A binder for this site on a nitroreductase family protein from Gammaproteobacteria had to solve a mixed chemical problem. Exposed nonpolar side chains lay close to lysines, arginines and loop backbone, and covering the former risked taking water away from the latter. Every effect on binding described here, like every structure, was predicted by computation rather than measured.

Target sequence: MTRITDFIRFAFFSQKITESEYCIFEDERYFLPSTIDKVEKIIEESTLENINKNLFNRYSSRQLKNKTPTINDAKKILNASYGFLTKSNRTIPSAGGYYPLKLFLCKIENGNIINIYEYCPQKSDILFLYSLNQPLKETMDVHHVDFKSVSWMILWSCRLTAIASRYGSKSYRFVCIEVGHSAQMAILECLSLGFESITIGGLNELFIRESILKSGRRNLPQYAMLF

Starting sequence of the 92-residue minibinder: NDYDVTKEEIGEFLIDMIEDDEGYAERKLQAIKDDGDDNSEDKKEAIKEVGEDLKTIAKFLREAKKEGLLDDEVFEEAFKKIRKLKKKLDNQ

A model of the two together, with the target as the first chain:
Amino acid sequence: MTRITDFIRFAFFSQKITESEYCIFEDERYFLPSTIDKVEKIIEESTLENINKNLFNRYSSRQLKNKTPTINDAKKILNASYGFLTKSNRTIPSAGGYYPLKLFLCKIENGNIINIYEYCPQKSDILFLYSLNQPLKETMDVHHVDFKSVSWMILWSCRLTAIASRYGSKSYRFVCIEVGHSAQMAILECLSLGFESITIGGLNELFIRESILKSGRRNLPQYAMLF
Amino acid sequence: NDYDVTKEEIGEFLIDMIEDDEGYAERKLQAIKDDGDDNSEDKKEAIKEVGEDLKTIAKFLREAKKEGLLDDEVFEEAFKKIRKLKKKLDNQ
Repeated sequence: MTRITDFIRFAFFSQKITESEYCIFEDERYFLPSTIDKVEKIIEESTLENINKNLFNRYSSRQLKNKTPTINDAKKILNASYGFLTKSNRTIPSAGGYYPLKLFLCKIENGNIINIYEYCPQKSDILFLYSLNQPLKETMDVHHVDFKSVSWMILWSCRLTAIASRYGSKSYRFVCIEVGHSAQMAILECLSLGFESITIGGLNELFIRESILKSGRRNLPQYAMLF
Repeated sequence: NDYDVTKEEIGEFLIDMIEDDEGYAERKLQAIKDDGDDNSEDKKEAIKEVGEDLKTIAKFLREAKKEGLLDDEVFEEAFKKIRKLKKKLDNQ
């Protein structure tokens, strides 16, 4: 087997994680853990250092009661999620130091995506790309989210050429791990700014690629956060 | 082997990646221009990023041809597109 076939397989597989493979499960409640009632002791808030104390306020919300977060608030969240702490240090680690993610910011009004920006980590800033008029709800398969309560969406995408030539099919695993690191930092910064959020993994990847990012296979959608 | 990826699919995928990079580059360079300044550093960084993508795609094309996974006609078409795009970016 050659590295090129592994790369193509990864690209096809990441786009072909389909509803049929996912729909083996009938209902998310079907697999709820049975061990929650056996929790004997929770973490005492007094034992956490300052930044970890925000964990006691962390939750996901399907109706966001945010006073309208500003574009500067969104920039702070983006900087925390994937930015540079120094010229050589980022807020999160990346396998091999490749940092293959591209983050985008979408402005939401009345449940519609109206503007999209690219996050530029080297500049700690965003670049306006273009205006849109696309329904936010078409980007994801989620239940009971009040899309009209949403002001912003962060999209995590993978720049496949940045990592797949080095790691082949393992690139998928490393991308998932890195998105997890980045999204958790975004969540914590949202909390610090006083905003509610929800993260979404059930994306309509084709709609996002074709209608939102307009980048085909260059930027493969991975994850989203609404705030 | 166990893969369901045909020679034709490999060629189409690699050509699509070149075309997707071209579209992205055009939109990003226009966005930089529209941001109020024709900043040569921002343009240089965007061009460099796309150039690195094209080098990676070129490596994949050579590997696919060496393995017999790509027709000569498709290989030549794809490299022609890379050279054209690289020349276009060099003129920015």

The binder met the target mainly through its first two helices. Each candidate was made from, and compared with, the current lead, initially the starting design.

## Candidate 1

With Y3D + V5F + E63Q, predicted affinity rose. In the binder's opening loop, V5 had touched target I8 and F12, and the larger phenylalanine also reached T5 and R9. On helix 2, binder E63 had only grazed the target, whereas Q63 hydrogen-bonded to the backbone of target T2 and I4. Binder position 3 lost its contact with target R9. Broader packing, new hydrogen bonds or both probably outweighed that loss, and this candidate became the current lead.

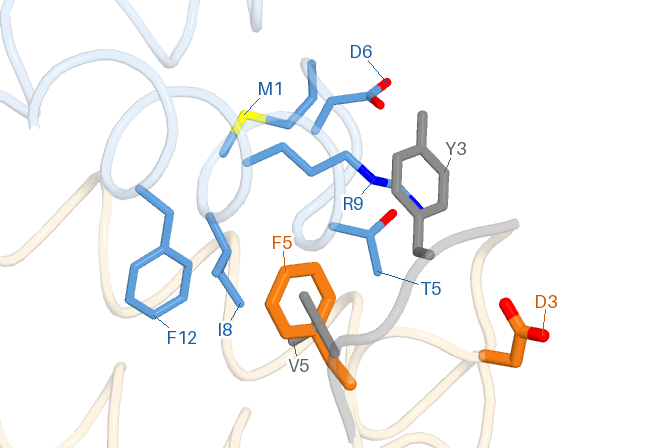
V5F and Y3D, with old side chains gray, new ones orange, and target residues including T5, I8, R9 and F12 blue. Throughout, dashed lines are the polar contacts of just the one model drawn; the text follows the consensus of the predictions, so the two can differ.

## Candidate 2

Y24S + F60L scored far below the current lead. Binder Y24 had rested against target R218, and binder F60 against target I4, F7 and S165. The candidate could not be placed reliably on the target, so its new contacts were unknown. Replacing both aromatic rings with smaller groups may have left too little surface for packing.

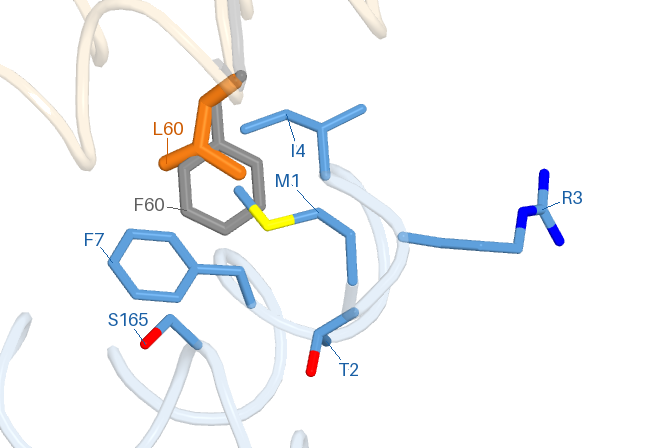
F60L laid onto the earlier design's pose, near target I4, F7 and S165.

## Candidate 3

Predicted affinity fell sharply with F5I + D53W + K59W. Binder D53 had formed salt bridges with target R159 and R218 and a hydrogen bond with T161, a polar setting likely to suit a bulky, neutral tryptophan poorly. The binder also lost its F5 ring and gained bulk at position 59, beside target M1. No dependable model of the complex emerged to distinguish these causes.

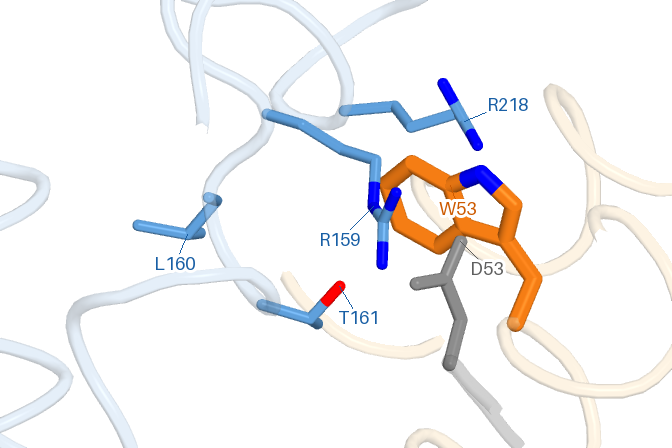
D53W superimposed on the earlier design's pose, with target R159, L160, T161 and R218.

## Candidate 4

I32V + E52R + Q63E scored below the current lead. Returning binder position 63 to glutamate removed the hydrogen bonds to the backbone of target T2 and I4, and the binder shifted. Glutamine can both donate and accept hydrogen bonds, while charged glutamate can only accept, which may explain the decline. Binder position 32 still only brushed target L127, and position 52 lost a marginal contact with target R159.

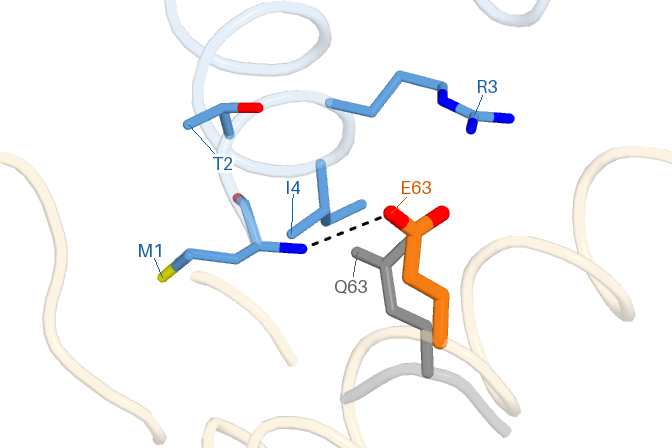
Q63E beside target M1, T2, R3 and I4.

## Candidate 5

D21T + A31G + D53Q brought a large fall in predicted affinity. Binder D21 and D53 had both paired with target R218, and D53 also with target R159, so neutral replacements presumably left those charges poorly compensated. Glycine, which tends to loosen helices, removed the methyl group that binder A31 had set against target L127 and L129. The bound arrangement was too uncertain to test either explanation.

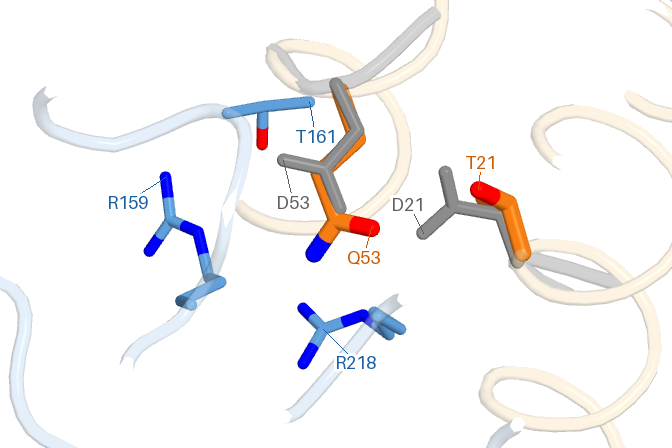
D53Q and D21T laid onto the earlier design's pose, near target R159, T161 and R218.

## Candidate 6

The pair F5W + E49M scored far below the current lead. Binder E49 had formed salt bridges with target K102, R159 and R218, which uncharged methionine could not replace. Tryptophan may also have been too large for the place binder F5 occupied against target I8 and F12. Without a trustworthy pose, both explanations rested on the old contacts alone.

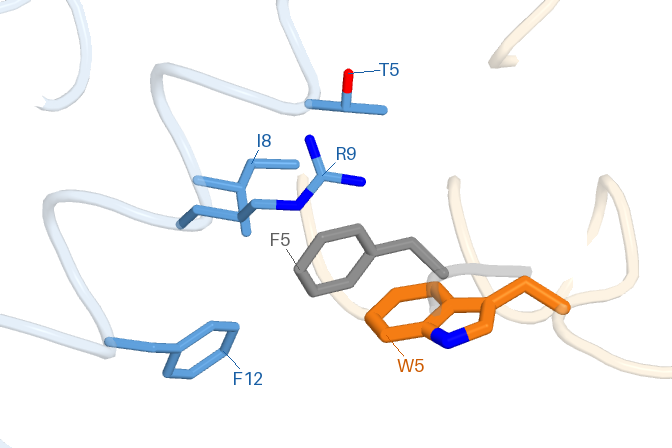
F5W overlaid on the earlier design's pose, with target T5, I8, R9 and F12.

## Candidate 7

Predicted affinity rose with R27I + F60Y. Binder Y60 retained the ring contacts with target I4, F7 and S165, reached M1, and hydrogen-bonded to both the side chain and backbone of T2. Tyrosine seemed suited to this boundary between nonpolar and polar surface. Binder position 27 exchanged its contacts with target K214, including a backbone hydrogen bond, for packing against Y130, while binder M17 gained contact with target L160. Either substitution could have supplied the benefit, and both were carried forward.

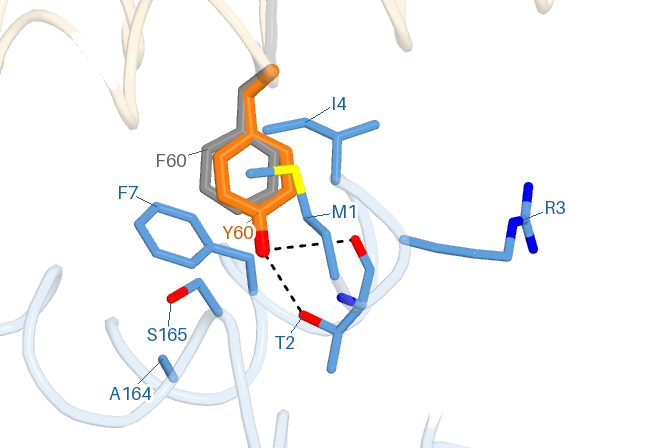
F60Y near target M1, T2, I4, F7 and S165, with the old binder laid onto the new pose.

## Candidate 8

With K28H + E67W, predicted affinity fell. Binder K28 had formed a salt bridge with target E118, whereas the shorter, mostly neutral histidine made a hydrogen bond. Binder E67 had paired with target R3, but W67 lay against target K16 and E19. The binder moved, drawing its F5 away from target T5 and I8 and toward target F13. The new contacts apparently did not repay the loss of the old ones.

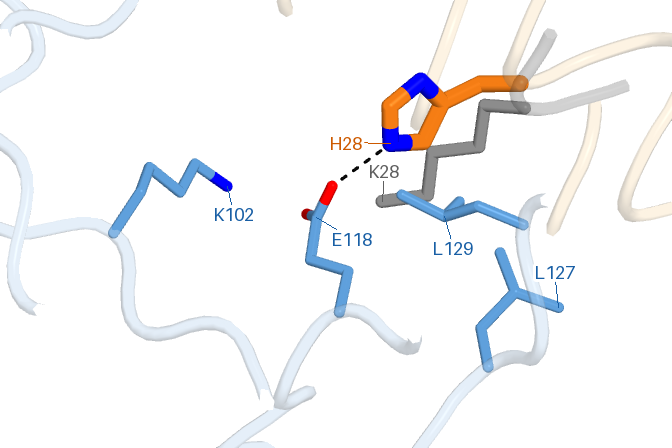
K28H among target K102, E118, L127 and L129.

## Candidate 9

E52V + D53N scored below the current lead. Asparagine is nearly the same shape as aspartate, and binder N53 kept the hydrogen bond and packing with target T161, but it lost the salt bridges to R159 and R218. Binder position 52 had no stable target contact before or after. The comparison therefore suggested that the charge at position 53 mattered, although an effect of the valine could not be excluded.

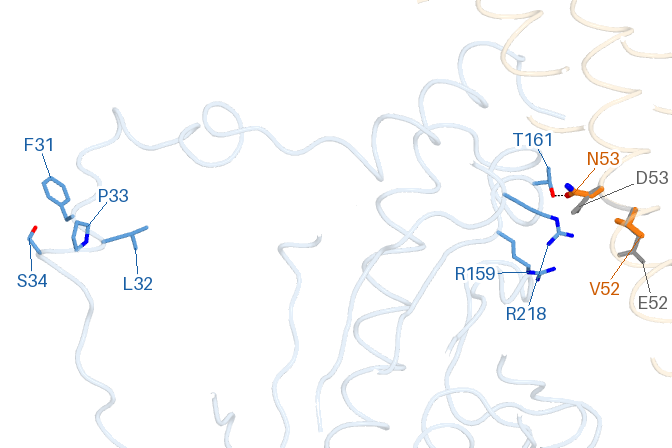
D53N and E52V with target residues including R159, T161 and R218.

## Candidate 10

M17L + T56I scored above the current lead. Binder T56 had touched target T161, and the larger, nonpolar isoleucine reached S165 as well. Binder L17 met the same target residues as methionine had, F7 and L160, perhaps with less flexibility to lose on binding. Elsewhere, binder E49 gained a backbone hydrogen bond and E52 a salt bridge, both with target R159, and binder Y24 reached target S215. These changes suggested a closer overall fit, and the pair was retained.

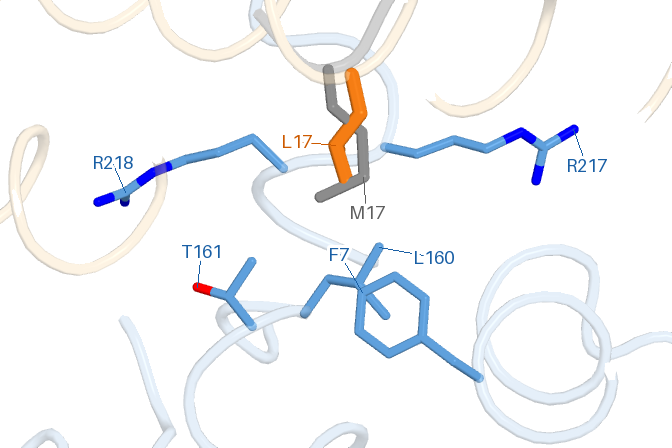
M17L with target F7, L160, T161, R217 and R218.

## Candidate 11

Predicted affinity fell steeply with E41D + D53L + Q63D. Binder L53 touched target R218 but lost the aspartate's salt bridges and its hydrogen bond to target T161. Binder D63 no longer engaged the backbone of target T2 and I4, and the pose changed. Since binder position 41 made no lasting contact in either form, the polar losses at 53 and 63 were the likelier causes.

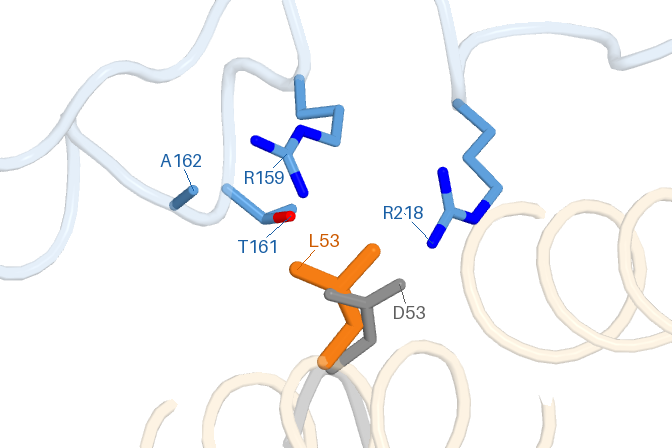
D53L near target R159, T161, A162 and R218.

## Candidate 12

E49A + D53E scored far below the current lead. Alanine at binder position 49 gave up every interaction with target K102, R159 and R218. Binder E53 kept its charge and still paired with target R218, yet lost R159 and T161. Side-chain length thus appeared to matter alongside charge, though the removal of E49 might have accounted for much of the fall.

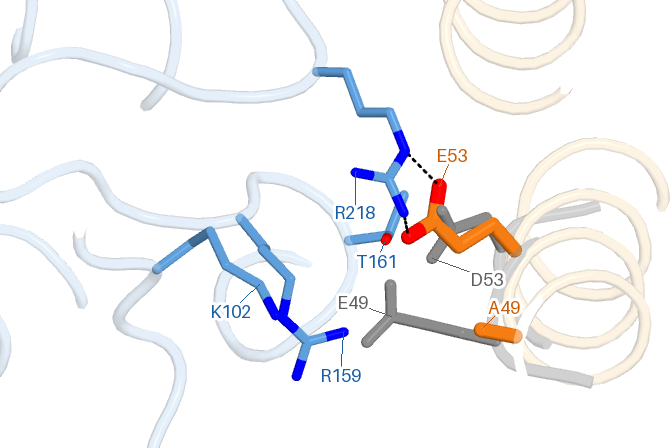
D53E and E49A with target K102, R159, T161 and R218.

## Candidate 13

Predicted affinity was essentially unchanged by N1S + D21E + D71E. Binder E21 preserved the salt bridge with target R218 and added some packing against it, so this position seemed to tolerate either acid. Binder positions 1 and 71 lay in loops and had no persistent target contact before or after. The substitutions were not carried forward.

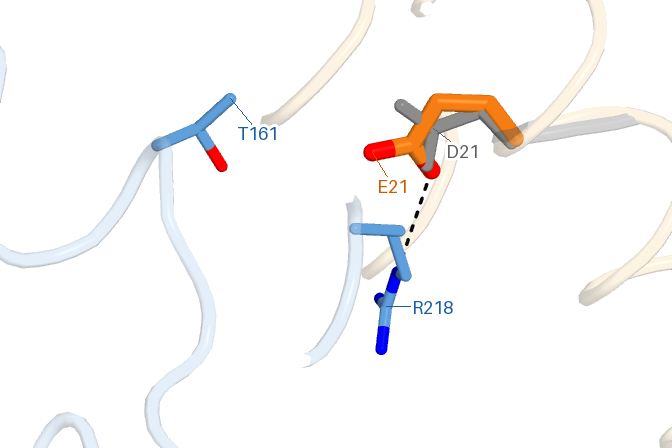
D21E beside target T161 and R218.

## Candidate 14

A31S + I32H + I56A produced a large fall in predicted affinity. Binder A56 lost the isoleucine's contacts with target T161 and S165 and touched target F31 instead. Binder S31 still lay against target L127 and L129, but brought a hydroxyl to a nonpolar surface, while binder H32 remained peripheral. Binder Y24 also lost its hydrogen bond to target E118. Poorer packing at 56 and misplaced polarity at 31 were both plausible causes.

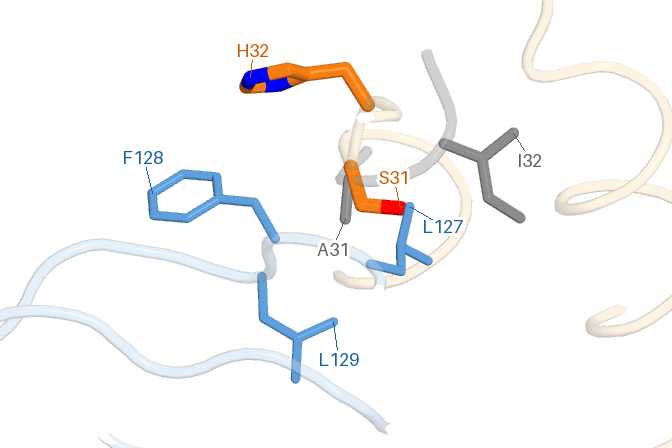
A31S and I32H near target L127, F128 and L129.

## Candidate 15

L17M + Q63K scored below the current lead. Binder M17 kept the contacts with target F7 and L160, but binder K63 lost the glutamine's backbone hydrogen bonds and only skimmed target M1, T2 and R3. The salt bridge from binder E67 to target R3 also disappeared. The contacts pointed toward position 63, although the return to methionine may have contributed.

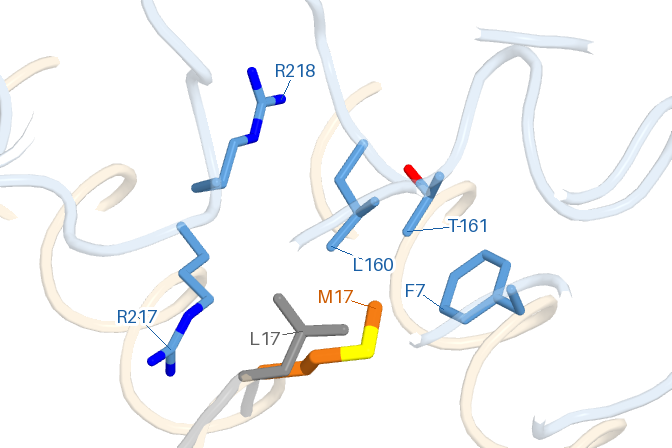
L17M with target residues including F7 and L160.

## What the target wanted from a binder

The best design was candidate 10, carrying Y3D + V5F + M17L + R27I + T56I + F60Y + E63Q. It scored far above the starting design, and its interface was modelled with confidence.

Final sequence: NDDDFTKEEIGEFLIDLIEDDEGYAEIKLQAIKDDGDDNSEDKKEAIKEVGEDLKIIAKYLRQAKKEGLLDDEVFEEAFKKIRKLKKKLDNQ

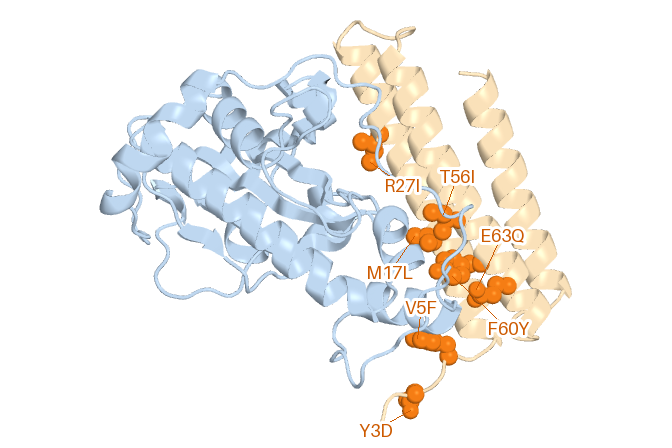
The final complex, with the target pale blue, the binder pale orange and side chains that differ from the start as orange spheres.

The predictions favored acidic binder residues facing target K102, R159 and R218: glutamate at 49, aspartate at 53 and either acid at 21. Around them, they favored nonpolar packing. Binder F5, the unvaried F13 and L17 covered the target helix bearing F7, I8 and F12, binder I27 and A31 met the target strand from L127 to Y130, and binder I56 rested on target T161 and S165. Binder Y60 and Q63 supplied neutral hydrogen-bonding groups to the target's N-terminal backbone, binder Y24 and K28 engaged target E118, and binder E67 paired with target R3.

The predictions disfavored neutralizing the central acids, shrinking the packing residues, placing a charge at binder position 63, and introducing tryptophan in place of a salt bridge. Because substitutions always came in groups, these preferences were inferred from recurring patterns, most clearly that every candidate replacing binder D53 lost predicted affinity.